The starting design is a 112-residue nanobody (VHH) against the small ribosomal subunit protein bS6 from Actinomycetota, and modeling cannot place it reliably on that target. All structures and binding effects here are computed, so read them as predictions rather than measurements.

Target: MRNYELVVIFDPTLEEEALEKELSKITSLIEKEKCIVSNVDKWGIRRLAYPIKKQESGYYVVIYFEGNKDIISELDRINKINDKILRHLIVKSDES

Starting nanobody: EVQLVESGGGLVQAGGSLRLSCVASGIRLYYYDLAWYRQPPGNERDWVATIERGKTKYADSVKGRFTVSRDNAKNTLYLQMNSLEPEDTATYYCWDEFFQIWGQGTLVTVSS

Predicted structure:
Amino acid sequence: MRNYELVVIFDPTLEEEALEKELSKITSLIEKEKCIVSNVDKWGIRRLAYPIKKQESGYYVVIYFEGNKDIISELDRINKINDKILRHLIVKSDES
Amino acid sequence: EVQLVESGGGLVQAGGSLRLSCVASGIRLYYYDLAWYRQPPGNERDWVATIERGKTKYADSVKGRFTVSRDNAKNTLYLQMNSLEPEDTATYYCWDEFFQIWGQGTLVTVSS
């Protein structure tokens, strides 16, 4: 398994409870696939320099996890179709 | 805290060179689309150069004189500026496309 960072920009209009539900879906999927969530770092609302999906801000979260290519593919798939996610990026965070 | 911090600006005579740095903290500059912009006094912010997954692109006004590069180990984006002209006088900003973040800017003044 390798170290990854999943950066997610959520719809800024989500209530806190809705945001926690969306985060739980992601972290539970990682754990269900026998991978390990190391940290969830909520940056909060940040203004966007240009709109994404008609939103002028977004709620930024970085999820640190250990995983494999199977969970990477599944995360990419589910996050692409989630209308509550404005943008996401998965990067390998192995030592540089 | 996610930040981009530019440095290396200053006063230089025409024909001279400067190297600007943009250090990121709170994020990795790994595989991101990164750019330099500049804002001449009293004017709008103009695009200067982009580095996108190892490919570089330049504004016509700086081609052959400016070189953008990055050092992933130091989490730093660079702009090497050669053959500087008074028209290059501006505040220079770095930009991360994914996070949509500007740096604070570093002033470059080119005197005749």
């Amino acid at each position: 398994m390798r170290n990854y960072e999943l950066v997610v920009i959520f719809d800024p209009t989500l209530e806190e409870e809705a945001l926690e539900k969306e985060l739980s879906k992601i972290t539970s999927l990682i754990e269900k696939e026998k991978c390990i969530v190391s940290n969830v770092d909520k940056w909060g609302i940040r203004r966007l320099a240009y709109p994404i999906k008609k939103q002028e801000s977004g709620y930024y979260v970085v999820i640190y996890f250990e995983g494999n290519k199977d969970i990477i593919s599944e995360l990419d798939r589910i996050n692409k179709i989630n209308d509550k996610i404005l943008r996401h990026l998965i990067v390998k965070s192995d030592e540089s | 805290e996610v930040q981009l911090v530019e440095s290396g600006g200053g006063l230089v005579q025409a024909g001279g060179s400067l190297r600007l740095s943009c250090v990121a903290s709170g994020i990795r500059l790994y595989y991101y689309d990164l750019a330099w912009y500049r804002q001449p006094p009293g004017n709008e912010r103009d695009w200067v150069a982009t580095i996108e997954r190892g490919k570089t692109k330049y504004a016509d006004s700086v081609k052959g004189r400016f070189t953008v590069s990055r050092d992933n180990a130091k989490n730093t984006l660079y702009l090497q500026m050669n053959s500087l002209e008074p028209e290059d006088t501006a505040t220079y900003y770095c930009w991360d496309e994914f996070f949509q973040i500007w740096g604070q800017g570093t002033l470059v003044t080119v005197s005749s």

Numbering is sequential along each chain, with no antibody scheme.

## Trial 1: CDR1 and CDR3

The p.Ile27Leu/p.Tyr30Trp/p.Gln100Val variant's predicted grip on the target is looser than before. The edits reshape an aliphatic side chain, enlarge an aromatic one and remove a polar amide. Neither design settles into a pose, so contacts cannot explain the drop. The starting design remains the parent sequence.

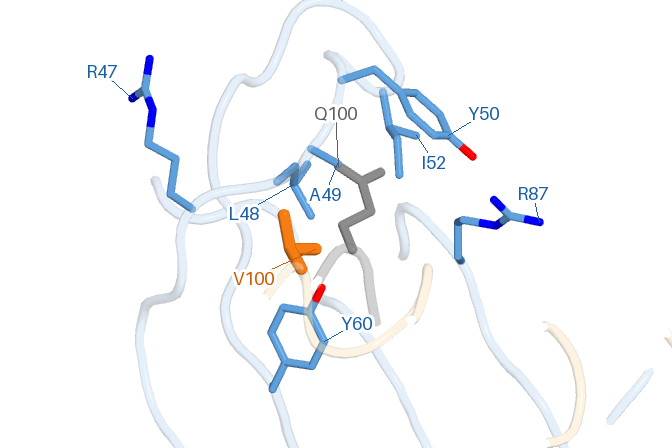
p.Gln100Val near target Leu48, Ala49 and Tyr50, with the old side chain gray, the new one orange and target residues blue. The close-ups each come from a single predicted structure, whose polar contacts are dashed; the text goes by what most predictions agree on, which may be fewer bonds.

## Trial 2: Ile27, Phe98 and Phe99

The p.Ile27Val/p.Phe98Ile/p.Phe99Pro variant, set against the parent sequence, is predicted to be a weaker binder. CDR3 gives up both phenyl rings and gains a backbone-constraining proline, but there is still no dependable interface to interpret. The edits are dropped.

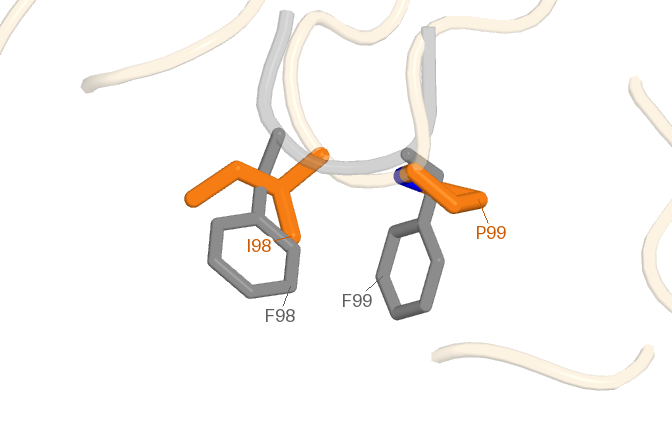
p.Phe98Ile/p.Phe99Pro, with the old binder laid onto the new pose and no target residue close enough to draw.

## Trial 3: Phe99

In the p.Phe99Leu variant, the binder's modeled hold is stronger. A defined pose emerges, with CDR3 Leu99 resting against target Trp43 and Tyr60 and its backbone hydrogen-bonding to Tyr60. Both side chains are hydrophobic, so the smaller, branched leucine probably fits these aromatics better than a rigid ring does. This becomes the parent sequence.

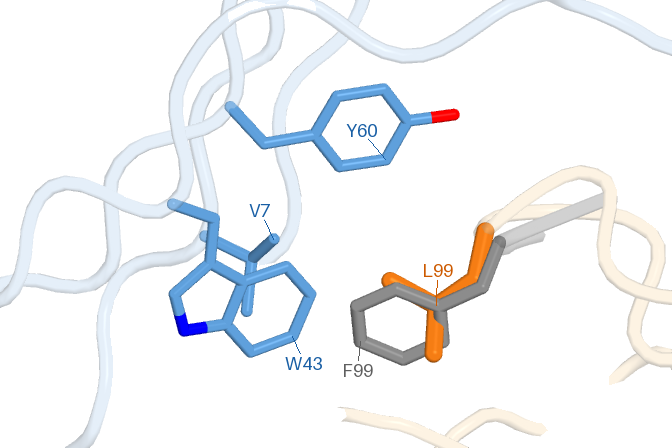
p.Phe99Leu beside target Val7, Trp43 and Tyr60.

## Trial 4: Tyr30, Tyr31 and Leu99

The p.Tyr30Arg/p.Tyr31Lys/p.Leu99Phe variant looks like a worse binder in the model, and its pose is uncertain. In the parent sequence, Tyr30 hydrogen-bonds to the target's Asp94 backbone, while Tyr31 covers target Val7, Leu89 and Val91. Lysine's charge may suit that greasy patch poorly, but the reversion at 99 could suffice. Leu99 and both tyrosines stay.

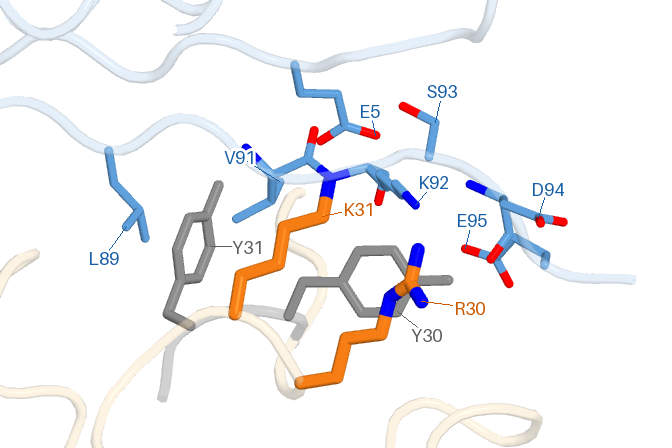
p.Tyr30Arg/p.Tyr31Lys laid onto the earlier design's pose, near target Leu89, Val91 and Asp94.

## Trial 5: Tyr30 and Phe98

With p.Tyr30Asp/p.Phe98Pro, the predicted grip is far looser, and no clear placement survives. Binder Phe98 had nestled against target Val7, Arg87, His88 and Leu89, with a backbone hydrogen bond to Arg87. Proline lacks both the aromatic ring and a backbone NH, a plausible cause, although Tyr30 changes too. Neither edit is kept.

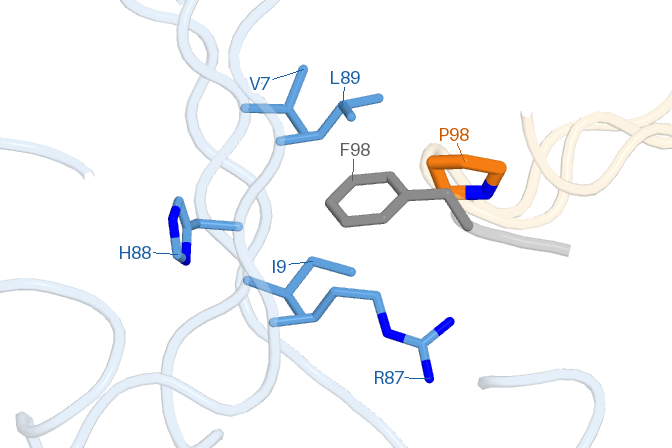
p.Phe98Pro among target Val7, Ile9, Arg87, His88 and Leu89.

## Trial 6: Ile27 and Arg28

Set against the parent sequence, p.Ile27Leu/p.Arg28His is computed to be a roughly equivalent binder. Leu27 keeps isoleucine's contact with target Trp43 and adds Glu5 and Val7. His28 lies against target Val91 and Ser93, without arginine's salt bridge to Glu5 or its hydrogen bond to the Ser93 backbone.

Elsewhere, binder Gln100 picks up target Ala49, while Leu99 loses its packing against Tyr60. Gains and losses seem to cancel, and the parent sequence stands.

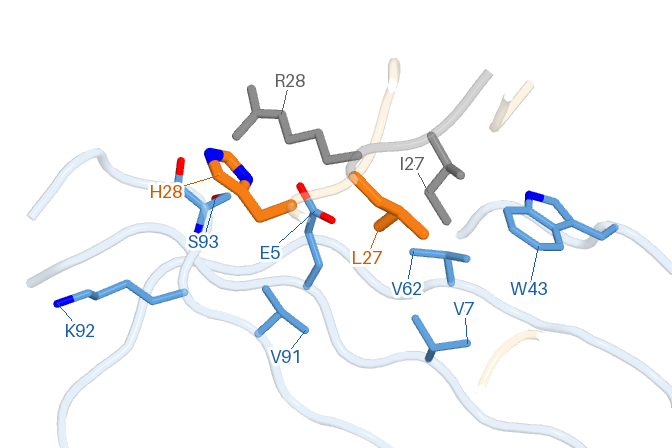
p.Ile27Leu/p.Arg28His near target Glu5, Trp43, Val91 and Ser93.

## Trial 7: Arg28 and Tyr31

In the p.Arg28Leu/p.Tyr31Met variant, the predicted hold is weaker and the binding geometry is unresolved. Leucine cannot pair with target Glu5, and flexible methionine replaces the ring over Val7, Leu89 and Val91. Trial 6 tolerated losing that salt bridge, so its absence is probably not the whole explanation. Both edits are discarded.

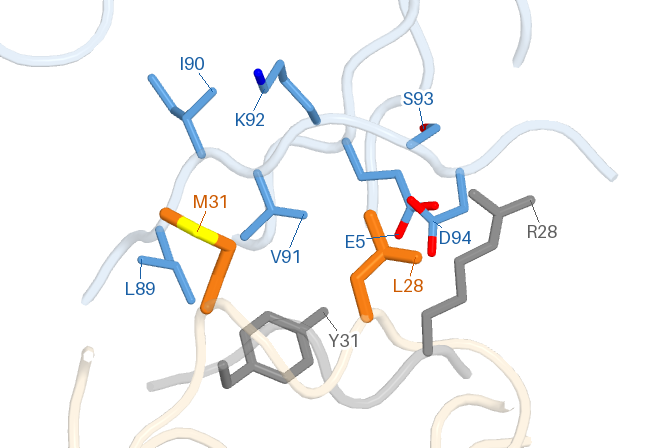
p.Arg28Leu/p.Tyr31Met near target Glu5, Leu89, Val91 and Ser93.

## Trial 8: Tyr30 and Gln100

The p.Tyr30Arg/p.Gln100Thr variant looks computationally like a worse binder, with no settled pose. Binder Gln100 had reached into a target loop, touching Leu48 and Ile52 and hydrogen-bonding to the backbone of Ala49 and Tyr50. Threonine may be too short for this, though Arg30 could also contribute. The parent sequence is unchanged.

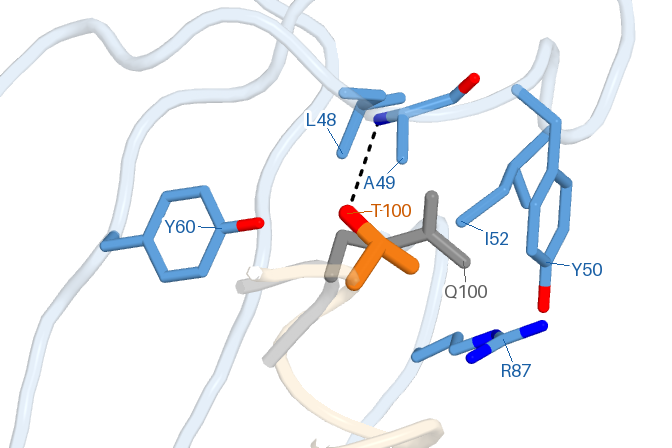
p.Gln100Thr beside target Leu48, Ala49, Tyr50 and Ile52.

## Trial 9: Tyr30 and Ile101

The p.Tyr30Asp/p.Ile101Phe variant's modeled grip is much looser, and its position on the target becomes doubtful. Binder Ile101 only grazed target Arg46, and Tyr30 supplied the hydrogen bond to the Asp94 backbone. Both Asp30 variants fare badly, but each carries a second edit, so the cause stays open. Neither edit carries forward.

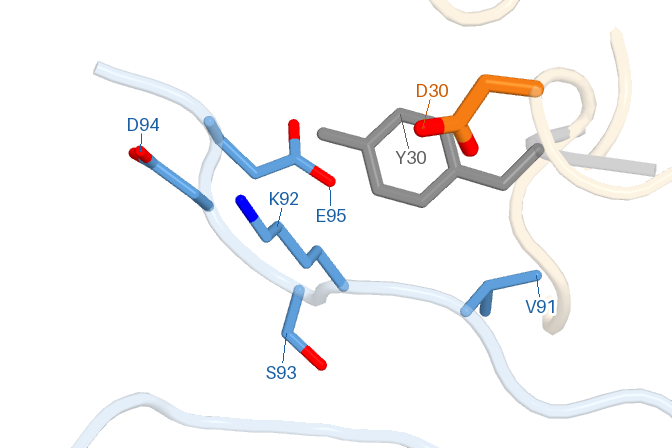
p.Tyr30Asp laid onto the earlier design's pose, near target Lys92, Asp94 and Glu95.

## Trial 10: Arg28, Tyr31 and Lys55

Compared with the parent sequence, p.Arg28Pro/p.Tyr31Gly/p.Lys55Ser is predicted to be a far stronger binder. Pro28 sits against target Glu5 without a salt bridge, and Gly31 merely brushes Leu89 and Val91. Binder Tyr32 now reaches target Val91, and Gln100 gains Ala49. Position 55, in CDR2, makes no lasting contact before or after.

Proline and glycine may reshape CDR1 so that Tyr32 takes over some of Tyr31's role, but no edit is isolated. All three enter the parent sequence.

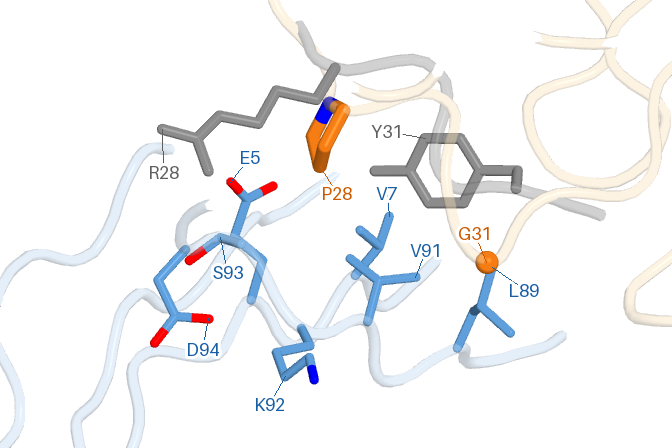
p.Arg28Pro/p.Tyr31Gly near target Glu5, Val7, Leu89 and Val91.

## Trial 11: Pro28, Tyr32 and Phe98

In the p.Pro28Lys/p.Tyr32Phe/p.Phe98Glu variant, the computed hold is far weaker and the pose loses definition. Pro28 had touched target Glu5, and Tyr32 had covered Leu89 and Val91. The likeliest trouble is a carboxylate replacing Phe98 against target Val7, Ile9 and Leu89, since burying charge is costly, but the effects cannot be separated. The edits are set aside.

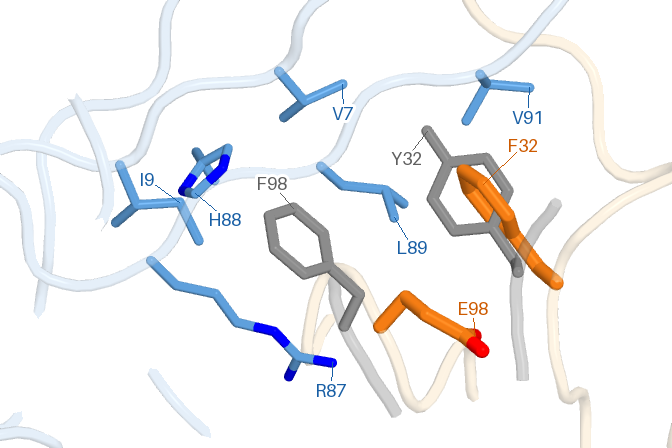
p.Tyr32Phe/p.Phe98Glu near target Val7, Ile9, Leu89 and Val91.

## Trial 12: Tyr30, Gly31 and Tyr32

The p.Tyr30Gly/p.Gly31His/p.Tyr32His variant looks like a much worse binder in the prediction, and it cannot be placed with confidence. Tyr30 had leaned on target Lys92, while Gly31 and Tyr32 faced Leu89 and Val91. Polar histidines may suit that hydrophobic surface poorly, and moving the glycine could alter the loop's shape. The parent sequence stays.

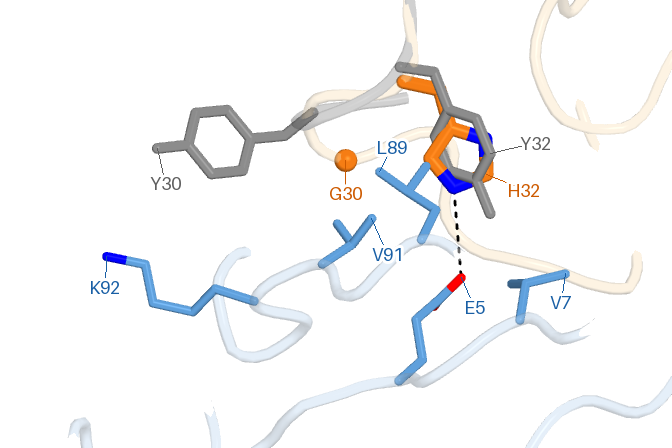
p.Tyr30Gly/p.Tyr32His near target Leu89, Val91 and Lys92.

## Trial 13: Tyr32

With p.Tyr32Leu, the predicted grip is looser. Leucine keeps the contact with target Leu89 but misses Val91. Hydrophobicity alone seems insufficient here, and the ring's reach probably matters. Tyr32 is retained.

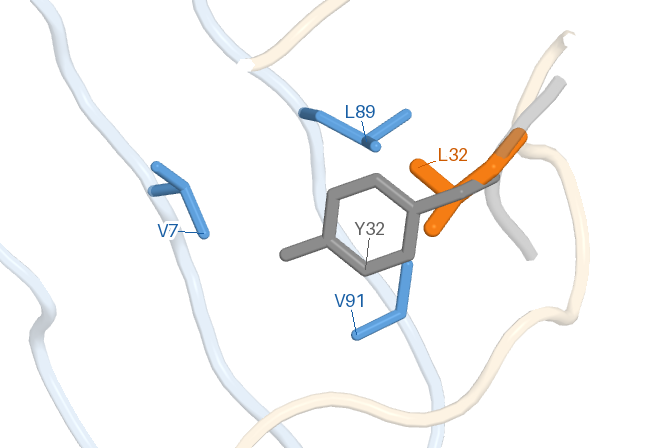
p.Tyr32Leu beside target Val7, Leu89 and Val91.

## Trial 14: Phe98

The p.Phe98Gly variant, set against the parent sequence, is modeled as a far weaker binder, without a reliable pose. Glycine removes the ring that lay against target Val7, Ile9, Arg87, His88 and Leu89, and makes the backbone more flexible. This single edit suggests Phe98 is an anchor, consistent with the earlier variants that replaced it. Phe98 stays.

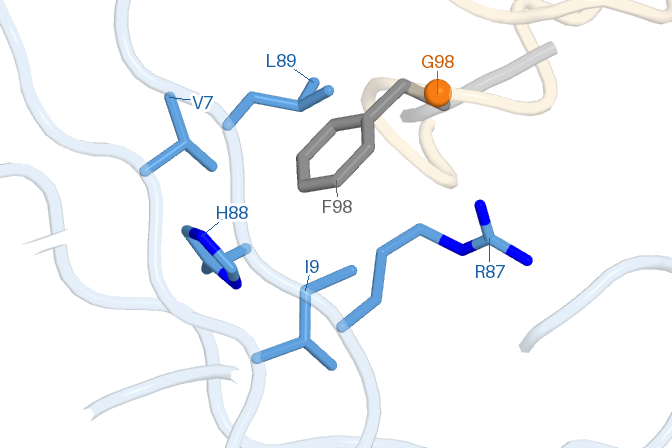
p.Phe98Gly among target Val7, Ile9, Arg87, His88 and Leu89.

## Trial 15: Tyr30 and Leu34

In the p.Tyr30Glu/p.Leu34Met variant, the predicted hold is much stronger. Glu30 gives up tyrosine's contact with target Lys92 and forms no persistent replacement, while neither Leu34 nor Met34 steadily engages the target. The contacts do not explain this gain. An effect on CDR1 shape is possible, but neither edit can be credited alone. Both join the parent sequence.

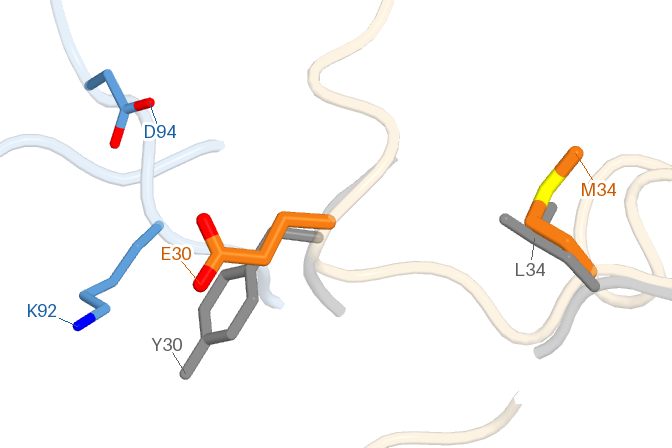
p.Tyr30Glu/p.Leu34Met with target Lys92 and Asp94.

## Trial 16: Glu97 and Leu99

The p.Glu97Thr/p.Leu99Thr variant looks like a far worse binder in the model, and its placement is ambiguous. Binder Glu97 had pressed against target Tyr50 and hydrogen-bonded to it, with its backbone bonding to Arg87. Leu99 had rested on Trp43 and Tyr60. Threonine probably lacks the reach needed at 97, the hydrophobic surface needed at 99, or both. Neither edit is adopted.

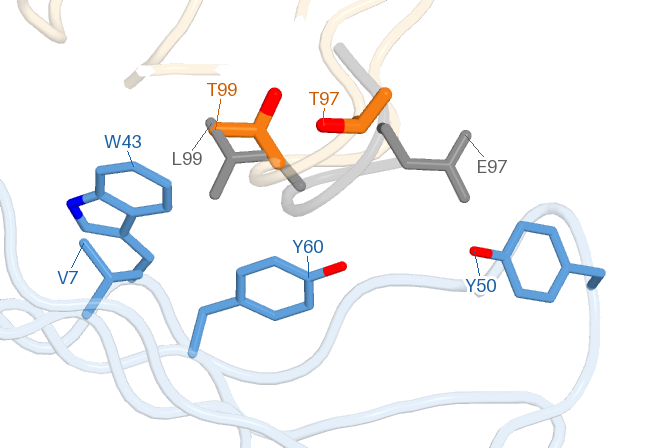
p.Glu97Thr/p.Leu99Thr laid onto the earlier design's pose, near target Trp43, Tyr50 and Tyr60.

## Trial 17: Pro28, Gly31 and Gln100

The p.Pro28Val/p.Gly31Ser/p.Gln100Lys variant's computed grip is far looser, with no well-defined pose. Pro28 had met target Glu5 and Val91, and Gly31 had skimmed Leu89 and Val91. Replacing them may disturb CDR1, while lysine cannot copy the amide with which Gln100 bonds to the target's Ala49 and Tyr50 backbone. The parent sequence is kept.

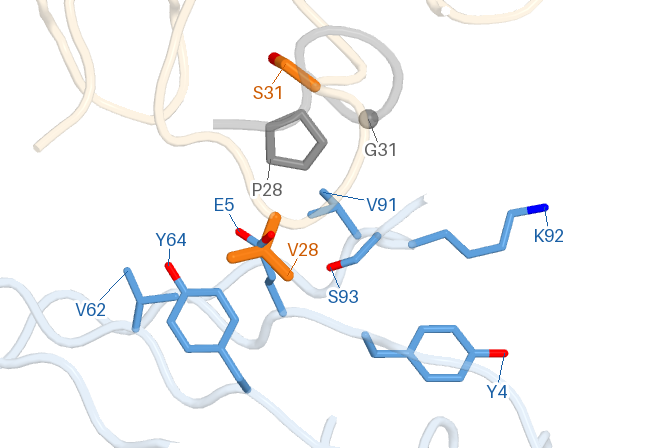
p.Pro28Val/p.Gly31Ser laid onto the earlier design's pose, near target Glu5, Val91 and Lys92.

## The resulting design and the target's preferences

The best design comes from trial 15 and carries p.Arg28Pro/p.Tyr30Glu/p.Tyr31Gly/p.Leu34Met/p.Lys55Ser/p.Phe99Leu. It has a confidently modeled interface and is predicted to bind far better than the start.

Final nanobody: EVQLVESGGGLVQAGGSLRLSCVASGIPLEGYDMAWYRQPPGNERDWVATIERGSTKYADSVKGRFTVSRDNAKNTLYLQMNSLEPEDTATYYCWDEFLQIWGQGTLVTVSS

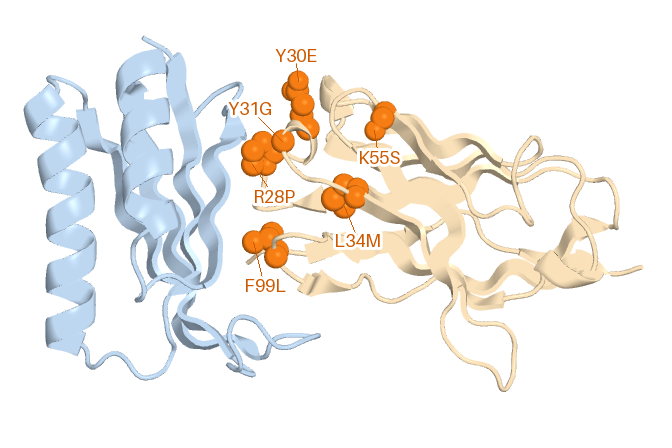
The final complex, with the target pale blue, the binder pale orange and side chains that differ from the start as orange spheres.

The predictions favor a CDR3 that lays hydrophobic side chains on the target's strands and hydrogen-bonds through its backbone to Arg87 and Tyr60. Single edits support a large ring at binder position 98 over target Val7, Ile9 and Leu89, and leucine over phenylalanine at 99 against Trp43 and Tyr60. In CDR1, they support tyrosine over leucine at 32, spanning target Leu89 and Val91.

At the target's Leu48 to Tyr50 loop, the models favor long polar side chains, Glu97 and Gln100, though neither is tested alone. Binder Trp95 adds contact with Ala49 and Tyr50, and framework Val2 meets target Trp43. Pro28 with Gly31, and Glu30 with Met34, are supported only within their combinations, and a salt bridge to target Glu5 appears dispensable.

The predictions argue against shrinking binder Phe98 or Tyr32 and, more tentatively, against shortening Glu97 or Gln100 or placing charged or polar groups on the target's hydrophobic strand surface.